# Designing a minibinder for a MarR family protein

The target is a bacterial protein of the MarR family, a group of DNA-binding transcriptional regulators.

Target sequence: MREYRFDGNFLYYVRLLKRRYEDCLIAAAKRCNLTLPEADVLCFLRENPEFDTARDVAMYRDVSRAYVSKAVEALVARGYLEIRRDEGDRRFQHLSISERAAEPAEILHEAQHAFYRDVTENLADAEVAELLRLIGKCAKRLEQGRPHRVPAHTGGRKQGF

The binding site spans helices, neighboring strands and loops, and is rich in arginine. The binder is a helical miniprotein of 93 residues.

Starting binder sequence: MTERELEELREFPFSSKDSFEIFFVALIDDKYEEYLERRYLNGLEPNIEFDKLLDKAEAELEDDIDDYLNDPGGAEELAEKMSEFFKKNLGID

Predicted starting complex, target first:
Amino acid sequence: MREYRFDGNFLYYVRLLKRRYEDCLIAAAKRCNLTLPEADVLCFLRENPEFDTARDVAMYRDVSRAYVSKAVEALVARGYLEIRRDEGDRRFQHLSISERAAEPAEILHEAQHAFYRDVTENLADAEVAELLRLIGKCAKRLEQGRPHRVPAHTGGRKQGF
Amino acid sequence: MTERELEELREFPFSSKDSFEIFFVALIDDKYEEYLERRYLNGLEPNIEFDKLLDKAEAELEDDIDDYLNDPGGAEELAEKMSEFFKKNLGID
């Protein structure tokens, strides 16, 4: 049996990483003349091609449906996203990044990876790999035992690195 | 509908039916997941499929959605009709 507990420093470190990541993304979004929600959608869809619906974005980024839907509307109006609907299962309205969004999506992607490189600067490659492995192991434990997909606020989630 | 869901309707009027449909399908899907969870916990199978629920919602709420899209000041009225729909068809608030 484990004899220790996570302390307030652990939660502080998690929040610090999230806040600094968001600061980085906000700065990159401004350079692309995008709002933070619009940048979130583009980044998510680029990095997670298997999760390509508005509901997926809302769930895995822990944001409201309206936040995502408004961003999608703006991105479609600019020609940056396209919507494809499944005729046999309308739960899945699929989003895809258009060629017109390739440059802003790349700028946002590069900003994310610059952040990842900066935060891991003092770690060896083996330590980065082990960190990712351990976080994934914990996340997998948190995802086990769910009989159905549940709303975003019913269980623990990590936002992306 | 929750207060947060009502605020979503108030704060961000949609410019087209296509963009509203993205929000609407995602909202119905969240309510449908809640319904599935409730059925599972009670040892029951679902008794309505998602596509049929969505068809019914679109048919029953079409005029209310059109009114909202033409005058977003009607967000409370649409939310009330949606709440009635969810309660009637899924047994949730």

All structures and binding effects here are computed, and none has been measured. Each trial makes substitutions in the best design so far and is compared with it.

## The second helix and its surroundings

Problem: What does E21A do, early in the binder's second helix?

Solution: Predicted binding is essentially unchanged, and the substitution is not kept. Glu21 forms a salt bridge with the target's Arg85 and a hydrogen bond with its Gln93, while alanine makes no lasting contact. These polar links appear dispensable, perhaps because water substitutes for them easily.

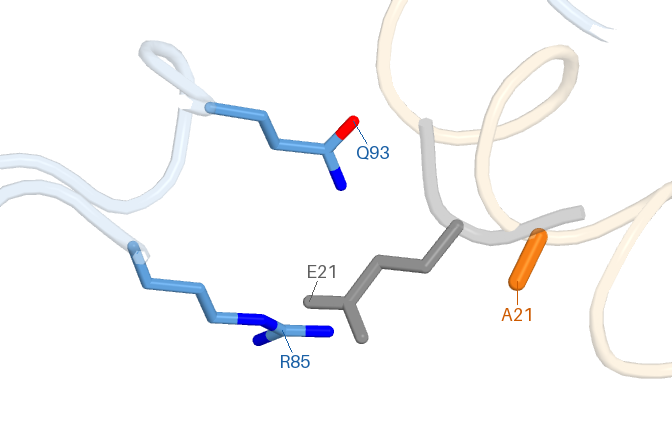
E21A near the target's Arg85 and Gln93, with the old side chain gray, the new one orange and target residues blue. Only one of the repeated predictions is pictured each time, with dashes for its possible hydrogen bonds; only those that persist from model to model count as bonds in the text.

Problem: How does P13I/F50L fare, changing the binder's loop after the first helix together with its third helix?

Solution: The pair brings a predicted loss and is dropped. Pro13 only grazes the target's Lys70, while Phe50 rests against its Arg91. The variant cannot be placed reliably on the target. Losing either proline's rigidity or the flat aromatic ring could be responsible.

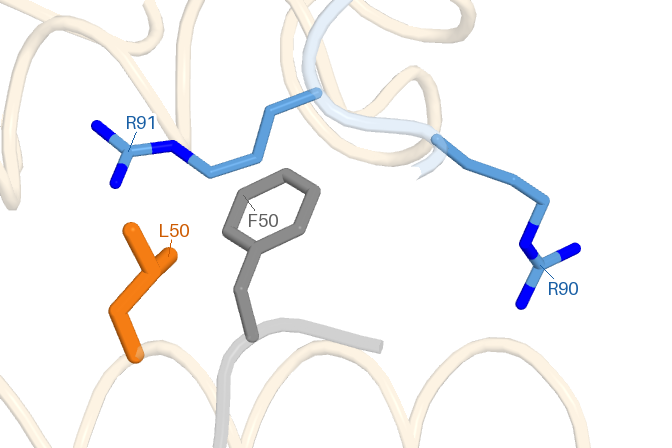
F50L overlaid on the earlier pose, with the target's Arg90 and Arg91.

Problem: What follows from E5P in the binder's first helix?

Solution: The prediction stays about level, so Glu5 remains. Proline gives up the salt bridge to the target's Arg65, and the binder's Leu27 and Asp29 lose packing against the target's Arg65 and Arg55, respectively. The bridge seems inessential, and a helix often tolerates proline near its start.

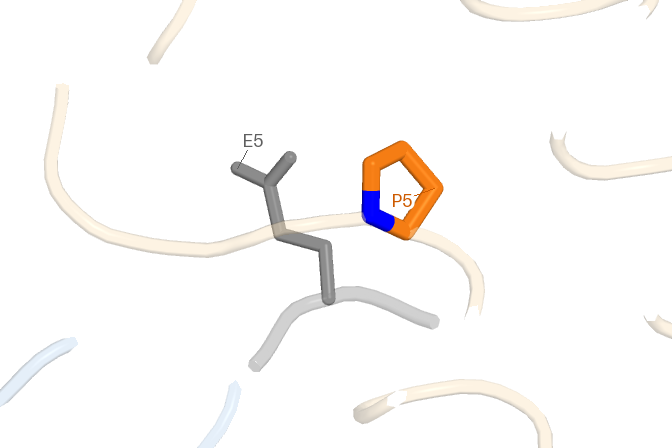
E5P, with the old binder overlaid on the new pose and no target residue near enough to draw.

Problem: What happens with Y32P, farther along the binder's second helix?

Solution: A predicted loss rules it out. Tyr32 only brushes the target's Arg91, and the variant's placement is uncertain. Proline lacks a backbone amide hydrogen, so here it probably distorts the helix that carries much of the interface.

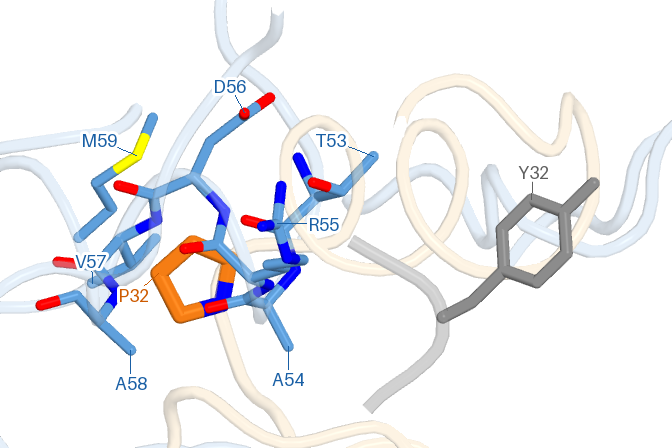
Y32P overlaid on the earlier pose, with target residues Thr53 through Met59.

Problem: How does D29M/E33D, in the same helix, affect the design?

Solution: The result is a predicted loss, and neither substitution is kept. Asp29 forms salt bridges with the target's Arg55 and Arg91, and Glu33 also pairs with Arg91. No dependable pose emerges for the variant. Methionine may be too bulky, or aspartate too short to replace Glu33, but the trial cannot separate them.

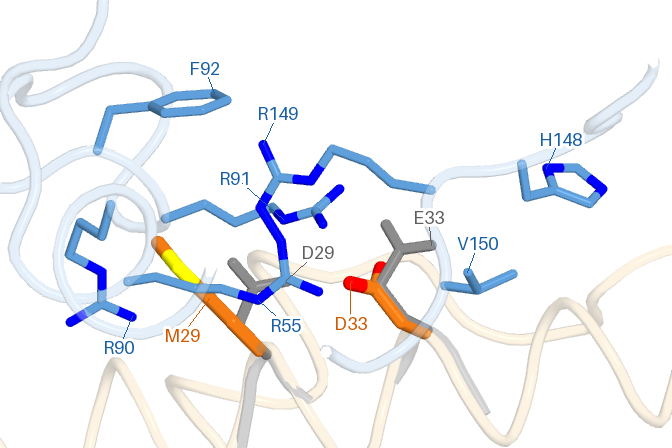
D29M/E33D overlaid on the earlier pose, with target residues including Arg55, Arg90 and Arg91.

## The central face of the second helix

Problem: What does A26M do in the middle of the binder's second helix?

Solution: It gives a large predicted gain and joins the best design so far. Ala26 touches only the target's Arg65, whereas methionine also reaches Ala54, Arg55 and Val68. Its flexible, nonpolar chain probably fills space that alanine leaves empty. Elsewhere, the binder's Phe50 and Asp51 gain contacts with the target's Arg90, while its Ser15 and Asp30 give up some of theirs.

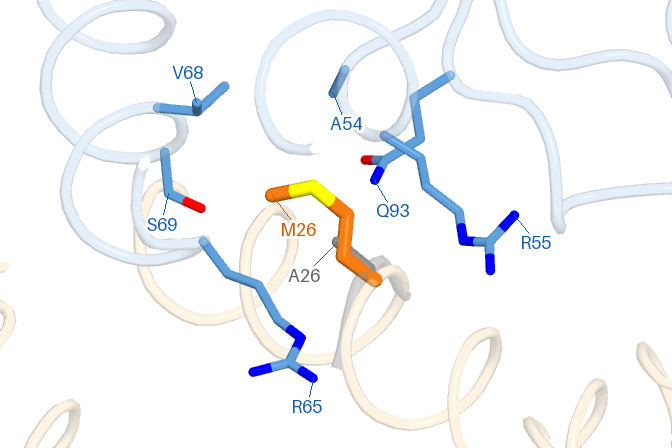
A26M among target residues including Ala54, Arg55, Arg65 and Val68.

Problem: What is the effect of I22H, one turn earlier?

Solution: The predicted loss is large, so Ile22 stays. Isoleucine nestles against the target's Ser69, Val72 and Ile83, while histidine retains only a hydrogen bond to the target's Gln93. The binder's Met26 also loses touch with the target's Val68. A polar ring seems poorly suited to this largely hydrophobic patch, and new salt bridges to the target's Arg90 do not compensate.

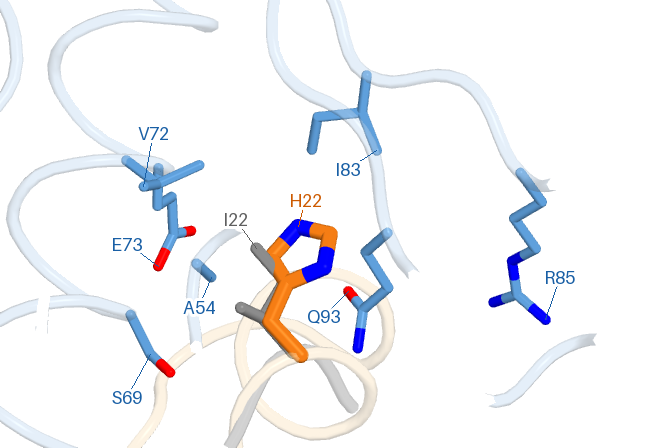
I22H with target residues including Ser69, Val72, Ile83 and Gln93.

Problem: How does D29S fare on the same face?

Solution: This is a predicted gain, and it is carried forward. Serine surrenders aspartate's salt bridges to the target's Arg55 and Arg91, but stays against Arg91 and hydrogen-bonds to its backbone. The binder's Met26 adds contact with the target's Ser69. A small, neutral hydroxyl may fit this spot better than a charge, even beside arginines.

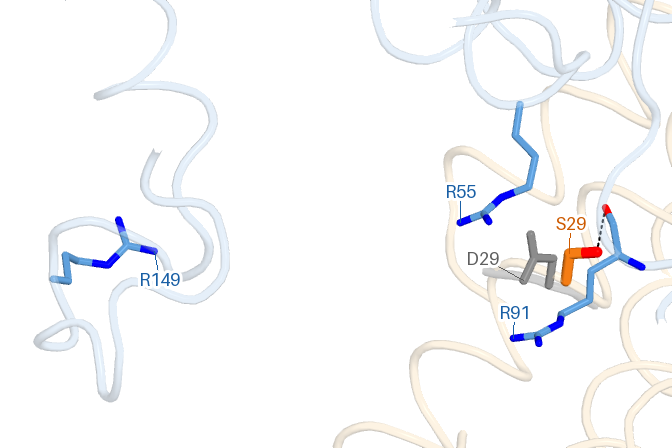
D29S with the target's Arg55, Arg91 and Arg149.

Problem: What comes of E21L, near the start of this helix?

Solution: Leucine produces a predicted loss and is discarded. Glu21 now only skims the target's Arg85, and leucine finds no steady partner, although the binder's Ser16 and Ser19 gain hydrogen bonds to the target's Glu73. The contacts do not explain the loss. Since alanine is tolerated earlier, exposing a larger greasy side chain is a likelier cause than removing the charge.

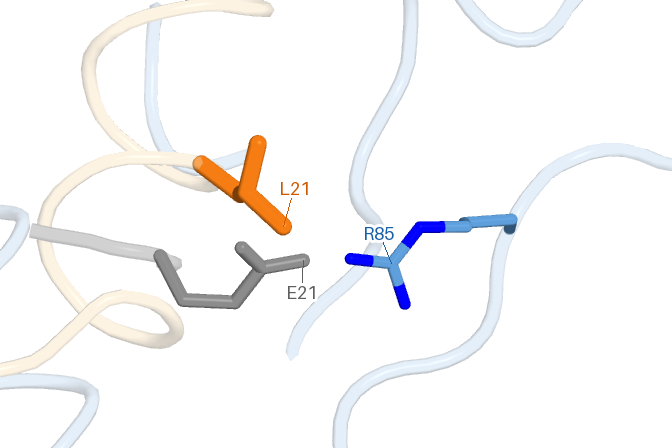
E21L beside the target's Arg85.

## The loop and the flanking helices

Problem: What does F14T do in the binder's loop between the first two helices?

Solution: Predicted binding holds roughly steady, and Phe14 is retained. Its ring lies against the target's Ala66 and Lys70, contacts that threonine lacks. The binder's Glu11 and Phe12 pick up contacts with Lys70 as Pro13 loses one, so the loop may compensate by rearranging.

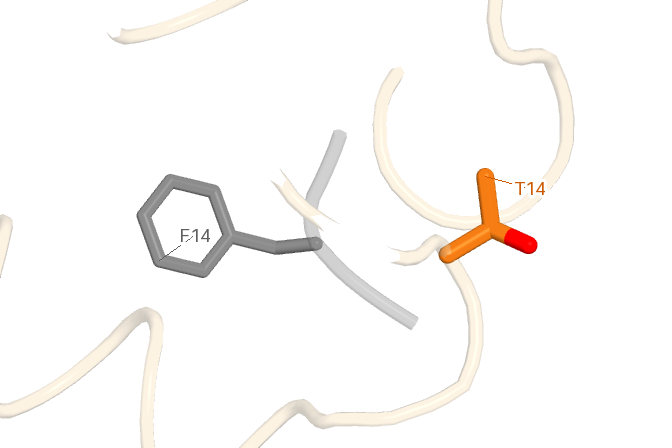
F14T, with the old binder overlaid on the new pose and no target residue near enough to draw.

Problem: How does F23L/E33Y, in the binder's second helix, turn out?

Solution: It suffers a large predicted loss and is set aside. Phe23 covers the target's Arg65 and Ala66, and Glu33 forms a salt bridge with its Arg91. The variant has no trustworthy placement. Removing the ring, the charge or both could account for this.

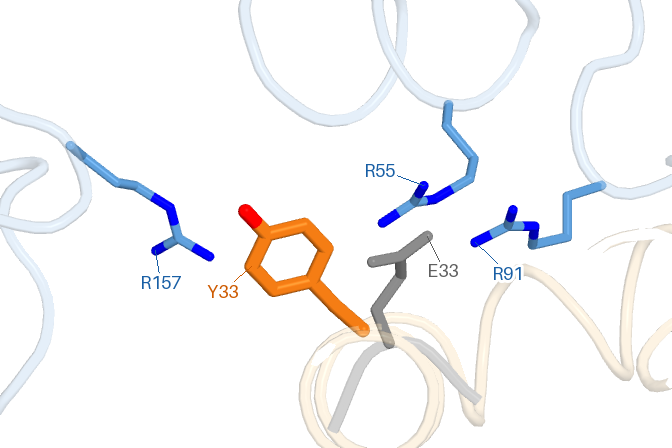
E33Y overlaid on the earlier pose, with the target's Arg55, Arg91 and Arg157.

Problem: What happens with F14W, back in the loop?

Solution: There is no appreciable predicted change, so it is not adopted. Tryptophan leans on the target's Ala66 and Lys70 just as phenylalanine does, with some reshuffling of nearby loop contacts. Together with the threonine result, this suggests that side-chain size matters little here.

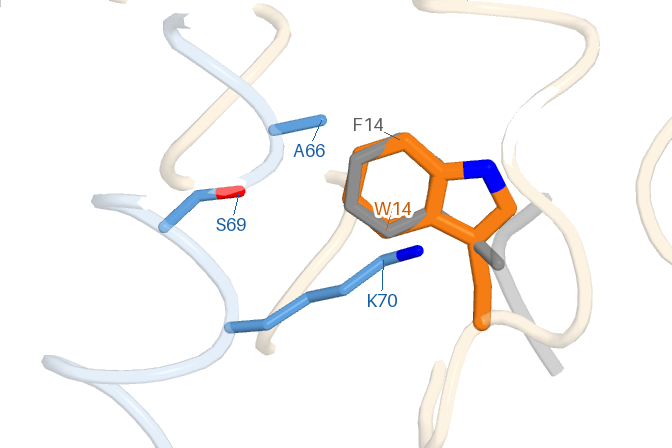
F14W with the target's Ala66, Ser69 and Lys70.

Problem: What does F12D/V25N do, changing the binder's loop and second helix together?

Solution: The pair earns a predicted gain, and both substitutions are kept. Asp12 preserves the backbone hydrogen bond to the target's Lys70 and adds a salt bridge with it. Asn25 touches the target's Gln93 as valine does, and adds hydrogen bonds to Gln93 and the target's Arg90 backbone. Both plausibly suit their polar neighbors, but neither can be credited alone.

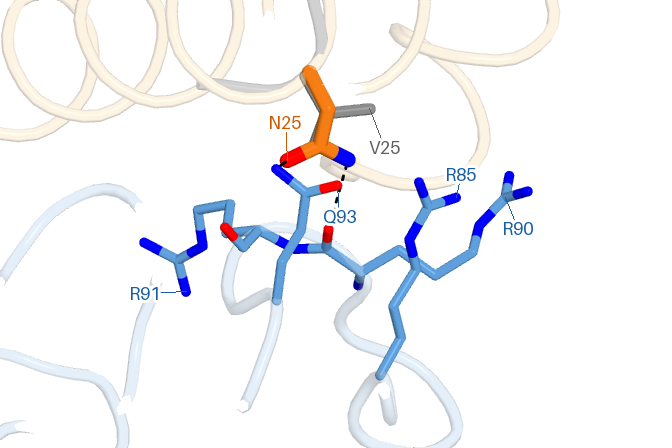
V25N with the target's Arg85, Arg90, Arg91 and Gln93.

Problem: What results from S19R/L54K, in the binder's second and third helices?

Solution: A large predicted loss means both are rejected. Ser19 sits against the target's Lys70 and Glu73, and Leu54 against its Arg90. Where the variant would sit is unclear. Long, positive side chains may crowd the interface or be repelled by Lys70 and Arg90, though their separate effects are unknown.

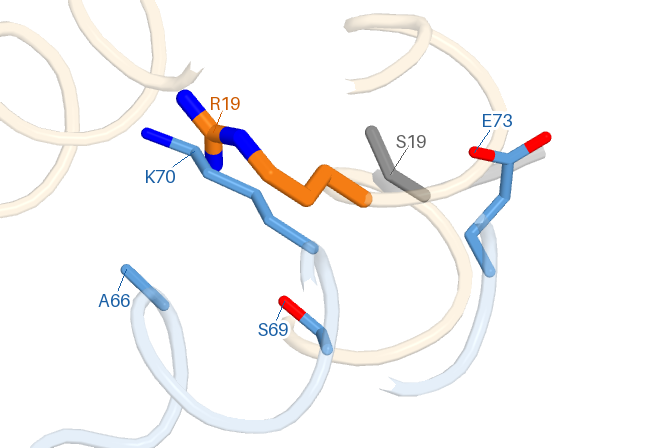
S19R overlaid on the earlier pose, with the target's Ala66, Ser69, Lys70 and Glu73.

Problem: How does E5D fare in the binder's first helix?

Solution: It yields a predicted gain and is kept. Aspartate maintains the salt bridge to the target's Arg65 with a shorter side chain. The binder's Glu8 releases Arg65 and trades packing against the target's Ser64 for a hydrogen bond to it. The helix may settle more comfortably, but the contacts offer no clear explanation.

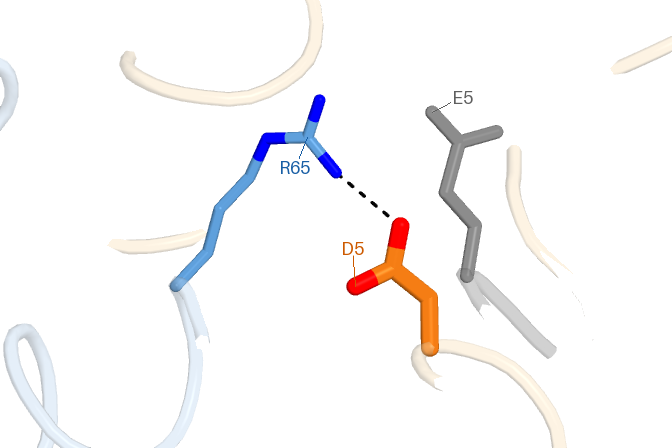
E5D near the target's Arg65, with the old binder overlaid on the new pose.

## The complete interface

The best design overall carries E5D/F12D/V25N/A26M/D29S. It shows a large predicted gain over the start, and its interface is modelled with confidence.

Final binder sequence: MTERDLEELREDPFSSKDSFEIFFNMLISDKYEEYLERRYLNGLEPNIEFDKLLDKAEAELEDDIDDYLNDPGGAEELAEKMSEFFKKNLGID

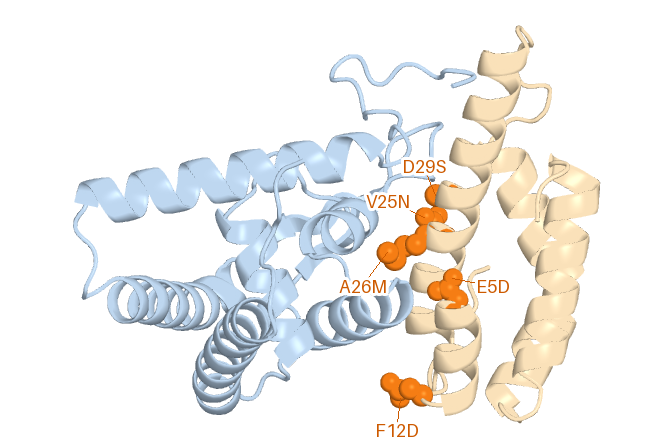
The final complex, with the target pale blue, the binder pale orange and side chains that differ from the start as orange spheres.

The predictions favor a nonpolar center on the binder's second helix: Ile22 against the target's Val72 and Ile83, and a long, flexible Met26 reaching its Ala54 and Val68. Beside them, a small hydroxyl at binder position 29 suits the target's Arg91 backbone.

Around this center, the predictions favor acids that meet the target's positive charges, notably Asp5 at Arg65. Asp12 at the target's Lys70 and Asn25 at its Gln93 are supported as a pair. The binder's Phe23, Glu33, Phe50 and Leu54 are worth preserving, although each is changed only alongside another residue. Binder position 14 accepts small or large side chains.

The predictions disfavor histidine at binder position 22, leucine at 21, proline at 32, and positive charges introduced together at 19 and 54. On this arginine-rich target, close fit appears to matter more than forming every available salt bridge.